Interviewer: The target is an FCP1 homology domain-containing protein from Bacteroidales: MSITNAFRNAFERKMEKNWDKIYVLVDIHDTILKACYEHVESYDYFPMAKEALQELSARQDICLILWSSCYPEKLDSYLGKFEHDGIHFDYVNRNPEVVNTSLACFDDKLYFNVGIDDKFGFDADTDWYEVAEVLNQQ

The starting binder is a nanobody, numbered sequentially: EVQLVESGGGQVETGGSLRLSCQASGSTFSRYTMAWFRQRPGKEREFVATITAYGGSTTYGSSVKGRFTISRDNAKSTVYLQMNSLKPEDTAVYYCYADRLLSESWGQGTQVTVSS

Folding the sequences together gives this model.
């Protein structure tokens, strides 16, 4: 339900299963950056988004995956902006670290533990604060 | 697209060191996440280490943390894996990996063999 619960559950499972890291998907538009106007790149971070993503990027136990349908040119521009701001994504739209098993196939639905996307119910105006708080508790 | 060629594999005794190199060609190297994976005999390919675009962050698999170091030289379009305190369990084919936007690339692999 809440992003706080999603992170707590992921870290609890990580501890229980002795995983090296958790995998976090993050969308760009209406999640990290405010609405993208036609033909204009958006660089307006939602409140606390930059700070929370900087913290996520710095953790050794989090793999951060950009989850976006932007065309490559826009993605390239956004990635340059994020890098300049100290935000580092491990992968874009892929998770090569988790292989298929006899019980699970990730070819069309990549493996992840936490999804940060307004389409998953994330309220970008308020919920980045919750992300920052839960990371501080871990 | 990027093409990847690994080198530096070989035989080494337990406790020894090797440095793997991966030369990239054909695109803007600094903008790629670079990684090393390995496939041990009879096992699935597994994660070893990553270094994000521009070298901003690194992470390691638990079995190699503290012994292996990933680094990159963006001017030479090269990523390295320094492997120290090698164990027989590190015997594997090591693959270089590059990830950017709509594409990913894998090298052909280099064999590392650690003898007892």
């Amino acid at each position: 339900m809440s992003i706080t619960n999603a992170f707590r559950n992921a870290f609890e499972r990580k501890m229980e299963k002795n995983w090296d890291k958790i995998y976090v998907l993050v969308d760009i538009h209406d999640t990290i950056l405010k609405a993208c106007y036609e033909h204009v790149e958006s660089y307006d971070y939602f409140p606390m988004a930059k700070e929370a993503l900087q913290e996520l990027s710095a953790r050794q136990d989090i793999c951060l995956i950009l989850w976006s349908s932007c065309y490559p040119e826009k993605l390239d521009s956004y990635l340059g902006k994020f890098e300049h701001d100290g935000i580092h994504f491990d992968y874009v739209n892929r998770n090569p670290e988790v292989v298929n098993t006899s019980l699970a196939c990730f070819d069309d639905k990549l493996y992840f533990n936490v999804g940060i996307d307004d389409k998953f119910g994330f309220d970008a105006d308020t919920d980045w604060y919750e992300v920052a708080e839960v990371l501080n508790q871990q | 697209e990027v093409q990847l060629v690994e080198s530096g594999g070989g035989q080494v005794e337990t406790g020894g060191s090797l440095r793997l190199s991966c030369q990239a060609s054909g695109s803007t190297f600094s903008r790629y996440t670079m990684a090393w994976f390995r496939q041990r005999p009879g096992k699935e390919r597994e994660f070893v280490a990553t270094i994000t675009a521009y070298g901003g962050s690194t992470t390691y698999g638990s079995s190699v943390k503290g012994r292996f170091t990933i680094s990159r030289d963006n001017a030479k379009s090269t990523v390295y894996l320094q492997m120290n305190s090698l164990k027989p369990e590190d015997t594997a084919v090591y693959y270089c990996y590059a990830d950017r936007l709509l594409s990913e690339s894998w090298g052909q692999g280099t064999q590392v063999t650690v003898s007892s």

Where does it sit?

Designer: Every structure and outcome here comes from computation, not experiment. The nanobody's CDR3 meets the target's helical residues Pro72, Leu75 and Asp76, plus loop residue Arg94. CDR1 and CDR2 reach target Asp76, Glu83, His88 and Asp90, while the framework covers target Pro96 and Glu97.

Interviewer: What does Thr52Ile do in the binder's CDR2?

Designer: It is inferior to the start by the score. Isoleucine still lies against target His88 and Asp90, but neighbouring contacts disappear, including binder Thr58's backbone hydrogen bond to target Gln60. The extra bulk may displace the loop.

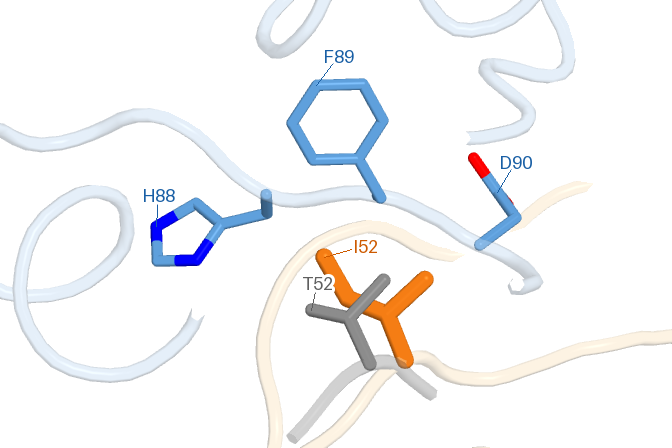
Thr52Ile near target His88 and Asp90, with the old side chain gray, the new one orange and target residues blue. These views use one predicted model apiece and draw its polar contacts as dashes; the discussion ignores those that don't recur across predictions.

Interviewer: And Ala53Met, next door?

Designer: It is predicted to bind more tightly and becomes the running best. Alanine only grazes target Glu83, whereas methionine rests against both Glu83 and Leu79, probably adding hydrophobic burial along the helix.

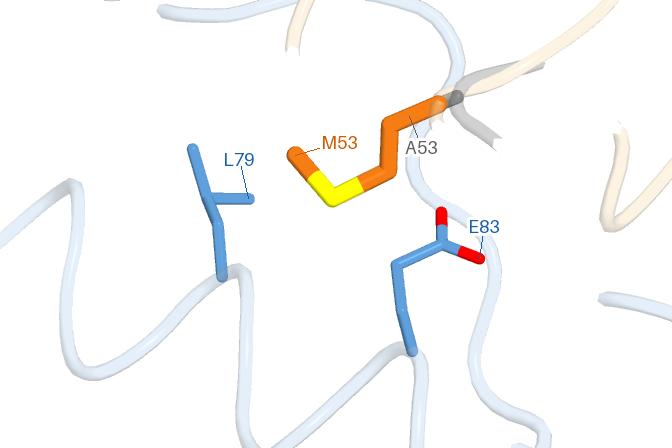
Ala53Met beside target Leu79 and Glu83.

Interviewer: What about Leu102Val in CDR3?

Designer: It is about level by the score, so leucine stays. Valine keeps the backbone hydrogen bond to target Arg94 but loses contact with Pro72, which apparently contributes little here.

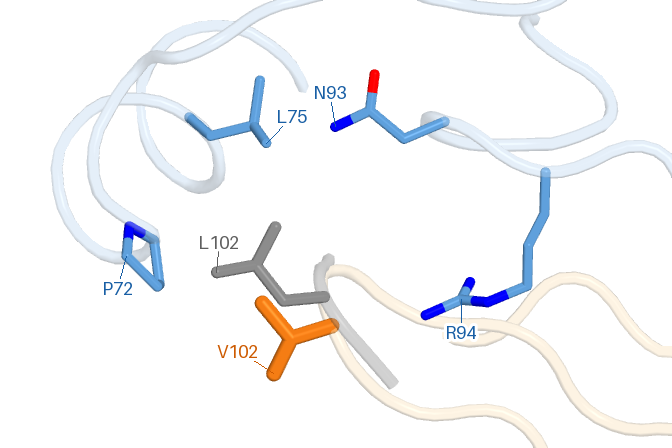
Leu102Val near target Pro72 and Arg94.

Interviewer: How does Asp99Ser fare in the same loop?

Designer: It is superior by the score and is carried forward. Aspartate touches target Tyr91, hydrogen-bonds to Val92's backbone and forms a salt bridge with Arg94; serine just hydrogen-bonds to Arg94. The contacts don't explain the gain, though a small neutral group may be cheaper to bury.

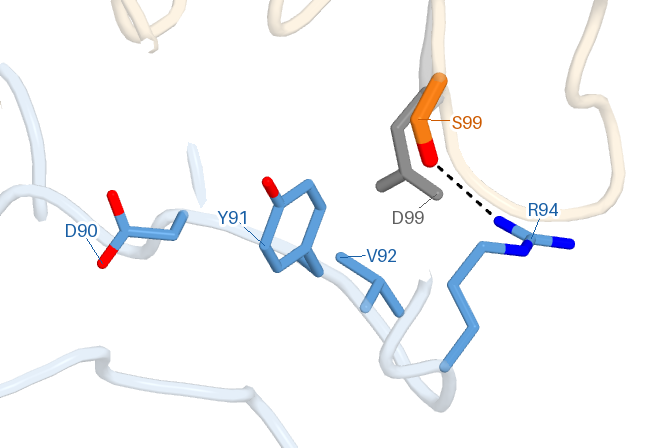
Asp99Ser beside target Tyr91, Val92 and Arg94.

Interviewer: Suppose Thr59Tyr in CDR2 comes with Ser103Gln in CDR3?

Designer: The pair is predicted to bind much more weakly. Both original residues only skim the target at this stage. Tyrosine adds contact with target Gln60 and Asp90 and a hydrogen bond to target Ser57's backbone, while glutamine's backbone bonds to Arg94. These gains leave the drop unexplained, and neither mutation can be singled out.

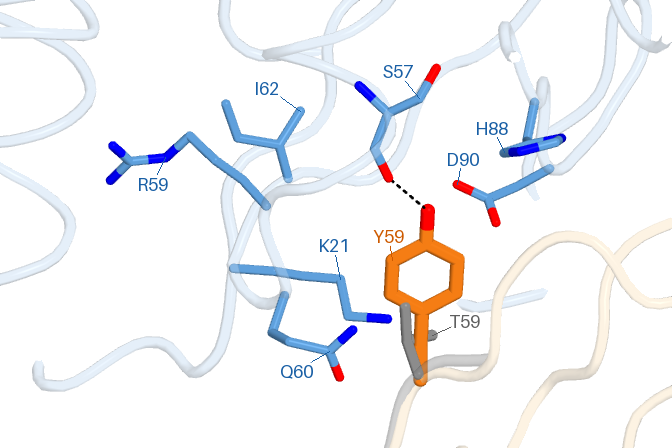
Thr59Tyr near target Ser57, Gln60 and Asp90.

Interviewer: What about Met53Ala together with Tyr97Asp in CDR3?

Designer: That is expected to hurt badly. In the running best, Met53 meets target Leu79, and Tyr97 lies against target Tyr91 and Pro96. With both replaced, no reliable binding arrangement emerges, so there are no new contacts to interpret.

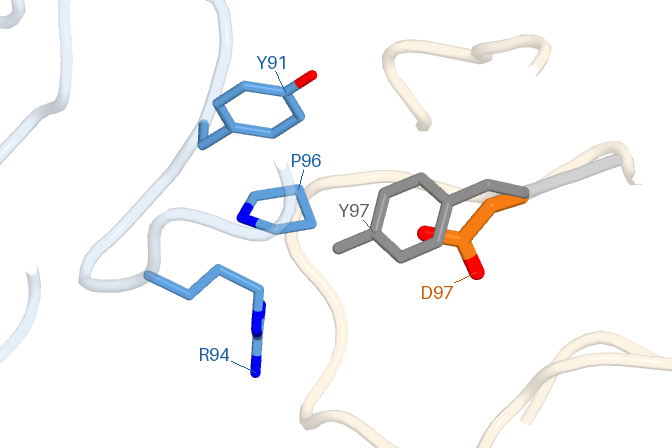
Tyr97Asp laid onto the earlier design's pose, near target Tyr91 and Pro96.

Interviewer: And Tyr97Ile alone?

Designer: It is far inferior by the score, and again the binder's placement is uncertain. Isoleucine is hydrophobic, so the inference is that target Tyr91 and Pro96 call for the reach or flat face of the ring.

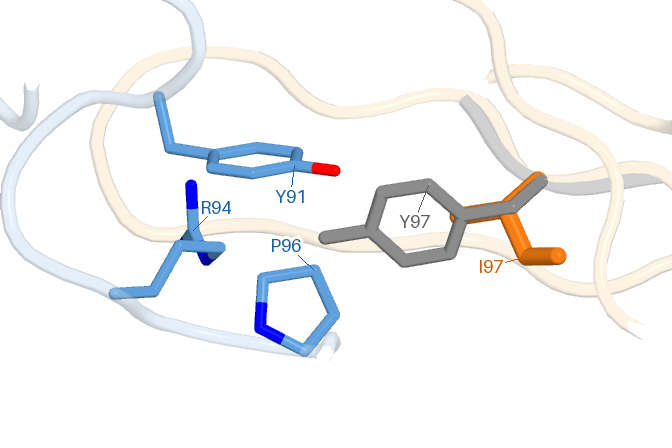
Tyr97Ile laid onto the earlier design's pose, near target Tyr91 and Pro96.

Interviewer: What happens with Arg31Lys in CDR1 plus Met53Ala?

Designer: The design is predicted to bind more weakly. Lysine preserves arginine's salt bridge with target Asp76, but alanine gives up target Leu79. The earlier gain from Ala53Met alone makes the lost methionine the likelier cause.

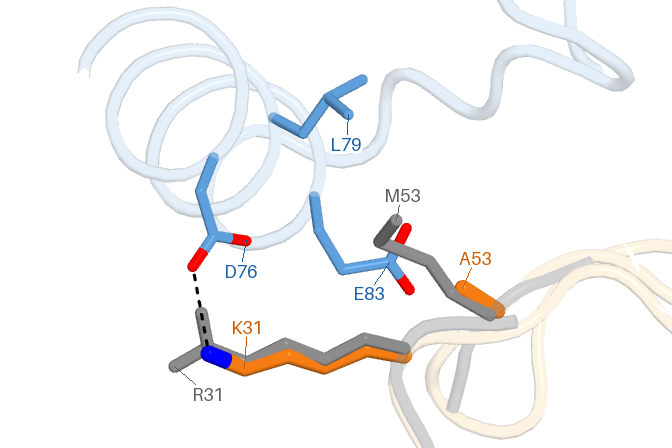
Arg31Lys and Met53Ala near target Asp76, Leu79 and Glu83.

Interviewer: How about Thr33His in CDR1?

Designer: It is expected to hurt considerably. Histidine still touches target Asp90 and Tyr91 but lacks threonine's hydrogen bond to the Asp90 backbone. CDR2 also loses contacts with target Leu79, His88 and Gln60, suggesting that the ring crowds the site.

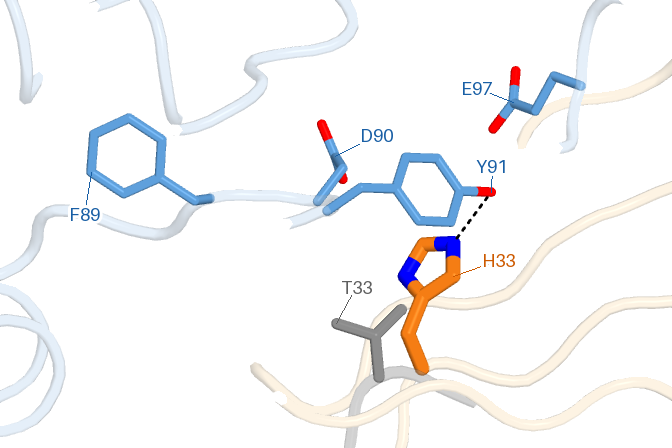
Thr33His beside target Asp90 and Tyr91.

Interviewer: Back in CDR2, what does Thr52Ala do?

Designer: It is predicted to bind far more weakly. Threonine sits against target His88 and Asp90; alanine hardly reaches Asp90, and neighbouring residues let go of target Leu79 and His88. With isoleucine also inferior, threonine's size and polarity seem to suit this spot.

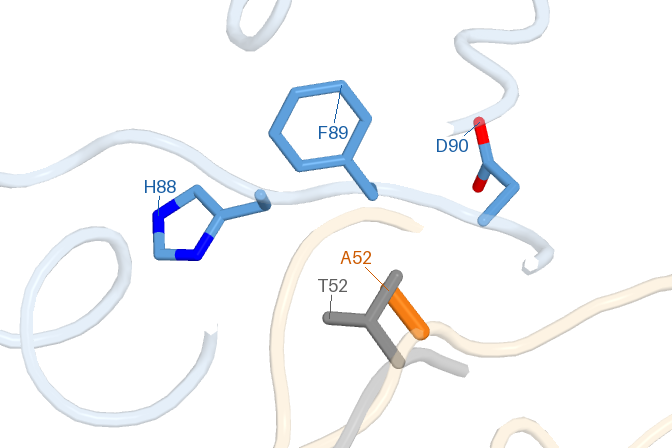
Thr52Ala near target His88 and Asp90.

Interviewer: And Arg31Lys paired with Leu101Ile in CDR3?

Designer: This design is superior by the score and becomes the running best. Lysine keeps the salt bridge to target Asp76. Leucine touches target Pro72 and Leu75, and isoleucine adds Asp76 and Leu79. Leucine's backbone hydrogen bond to target Arg94 goes, while binder Arg100 gains one. Fuller coverage of the helix may help, but neither mutation appears alone, so the credit is shared.

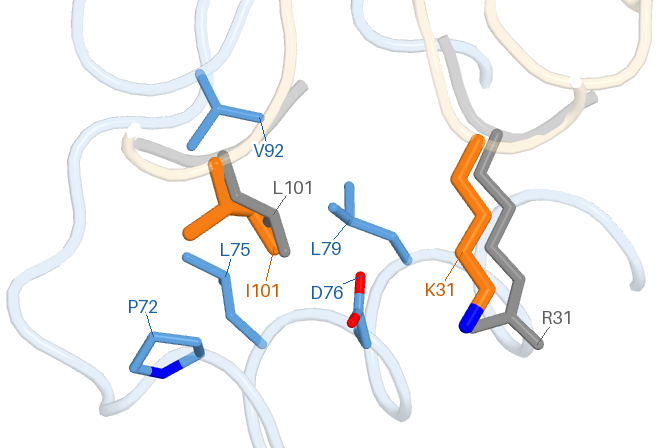
Leu101Ile and Arg31Lys near target Pro72, Leu75, Asp76 and Leu79.

Interviewer: What does Ser99Tyr do?

Designer: It is much inferior by the score. Serine hydrogen-bonds to target Arg94, whereas the tyrosine design has no dependable modelled position. Since serine also outperforms aspartate, space here is probably limited.

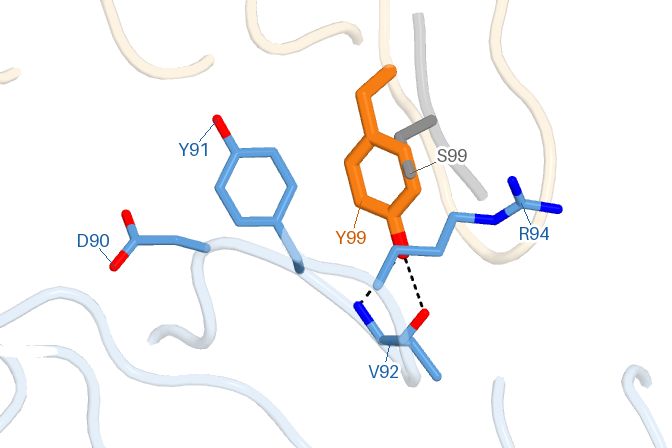
Ser99Tyr near target Tyr91 and Arg94.

Interviewer: And Met53Ser?

Designer: It is expected to hurt. Serine loses methionine's contact with target Leu79 and only brushes Glu83. Like alanine, it seems too short to reach the hydrophobic patch.

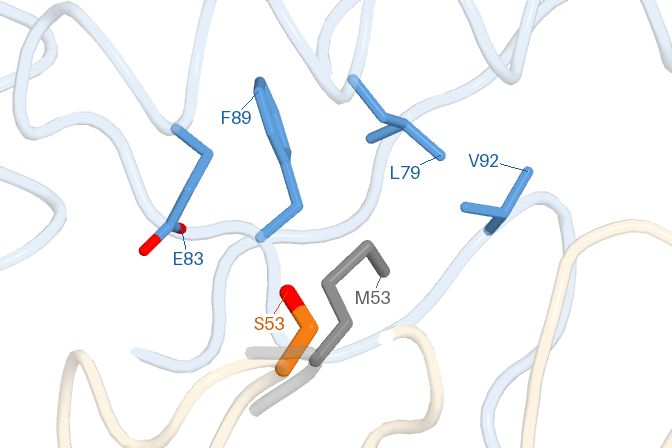
Met53Ser near target Leu79 and Glu83.

Interviewer: What about its neighbour, Tyr54Asp?

Designer: Predicted binding is much weaker. Tyrosine leans on target Glu83, and aspartate puts a negative charge beside that negative side chain. Repulsion is a likely cause, and the contacts of binder Lys31 with target Asp76 and binder Met53 with target Leu79 vanish too.

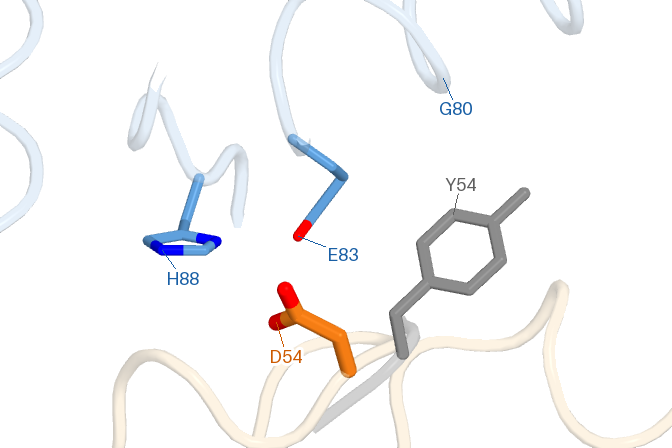
Tyr54Asp beside target Glu83.

Interviewer: How does Thr33Ser compare?

Designer: It is inferior by the score. Serine retains the hydrogen bond to target Asp90's backbone but loses threonine's close fit against Asp90 and Tyr91. Histidine keeps such contact without the bond, so the position appears to need both hydroxyl and methyl.

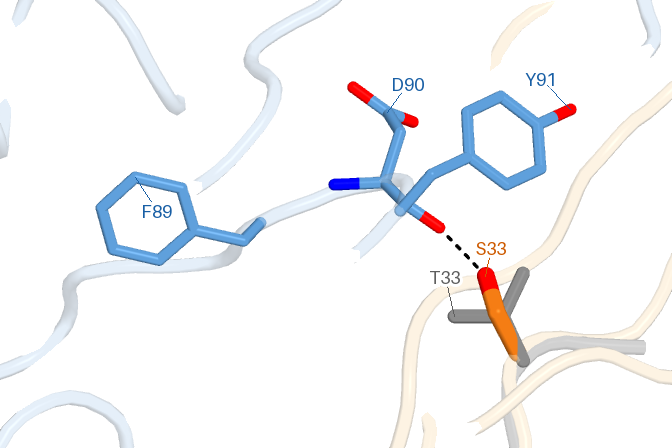
Thr33Ser beside target Asp90 and Tyr91.

Interviewer: And Ser103Tyr in CDR3?

Designer: Predicted binding is essentially unchanged, and serine stays. Its backbone hydrogen bond to target Arg94 disappears and tyrosine makes only glancing contact. Binder Ile101 gains a backbone bond to Arg94, perhaps compensating.

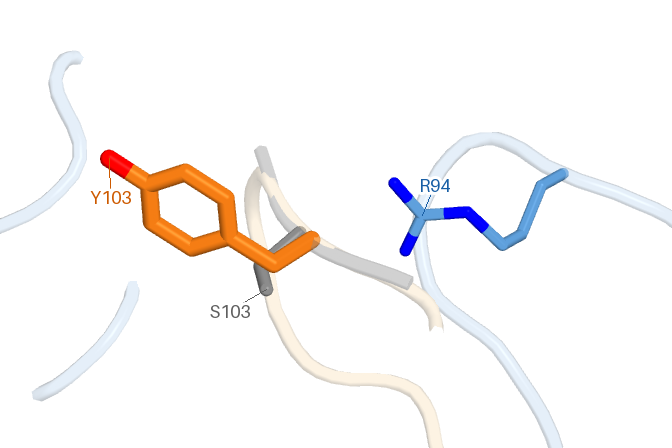
Ser103Tyr near target Arg94.

Interviewer: What does Ser57Lys do in the binder's CDR2?

Designer: It is expected to help, and it is kept. Serine touches target His88. Lysine maintains that contact and hydrogen-bonds to the backbone of the target's own Ser57, Arg59 and Ile62. Its long reach and charged amine probably suit those carbonyls, outweighing binder Gly56's lost backbone bond to His88.

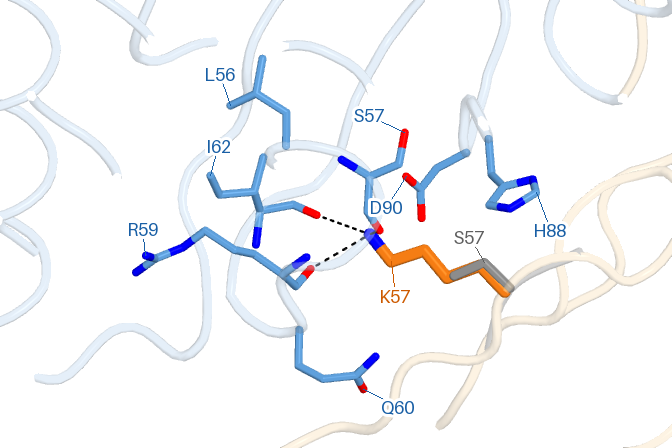
Ser57Lys near target Ser57, Arg59, Ile62 and His88.

Interviewer: Which design is best overall?

Designer: The one carrying Arg31Lys, Ala53Met, Ser57Lys, Asp99Ser and Leu101Ile. It is predicted to bind far more tightly than the start, with a confidently modelled interface: EVQLVESGGGQVETGGSLRLSCQASGSTFSKYTMAWFRQRPGKEREFVATITMYGGKTTYGSSVKGRFTISRDNAKSTVYLQMNSLKPEDTAVYYCYASRILSESWGQGTQVTVSS

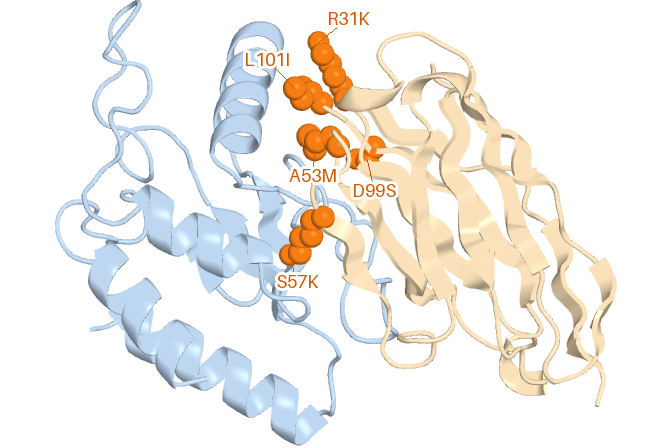
The final complex, with the target pale blue, the binder pale orange and side chains that differ from the start as orange spheres.

Interviewer: So what does this target want from a binder?

Designer: The predictions favor hydrophobic coverage of its helix: Met53 against target Leu79, and Ile101, supported only alongside Lys31, spanning target Pro72 to Leu79. Positive residues at binder positions 31 and 100 pair with target Asp76. Threonines at 33 and 52 fit around target Asp90, and Tyr97 supplies a ring against target Pro96. Position 99 favors a small, neutral hydrogen-bonding side chain near target Arg94, and position 57 a lysine that reaches the target's backbone. Positions 102 and 103 appear more tolerant.

The predictions argue against resizing either threonine, shortening Met53, removing the ring at 97, adding bulk at 99, or placing a negative charge at 54 beside target Glu83.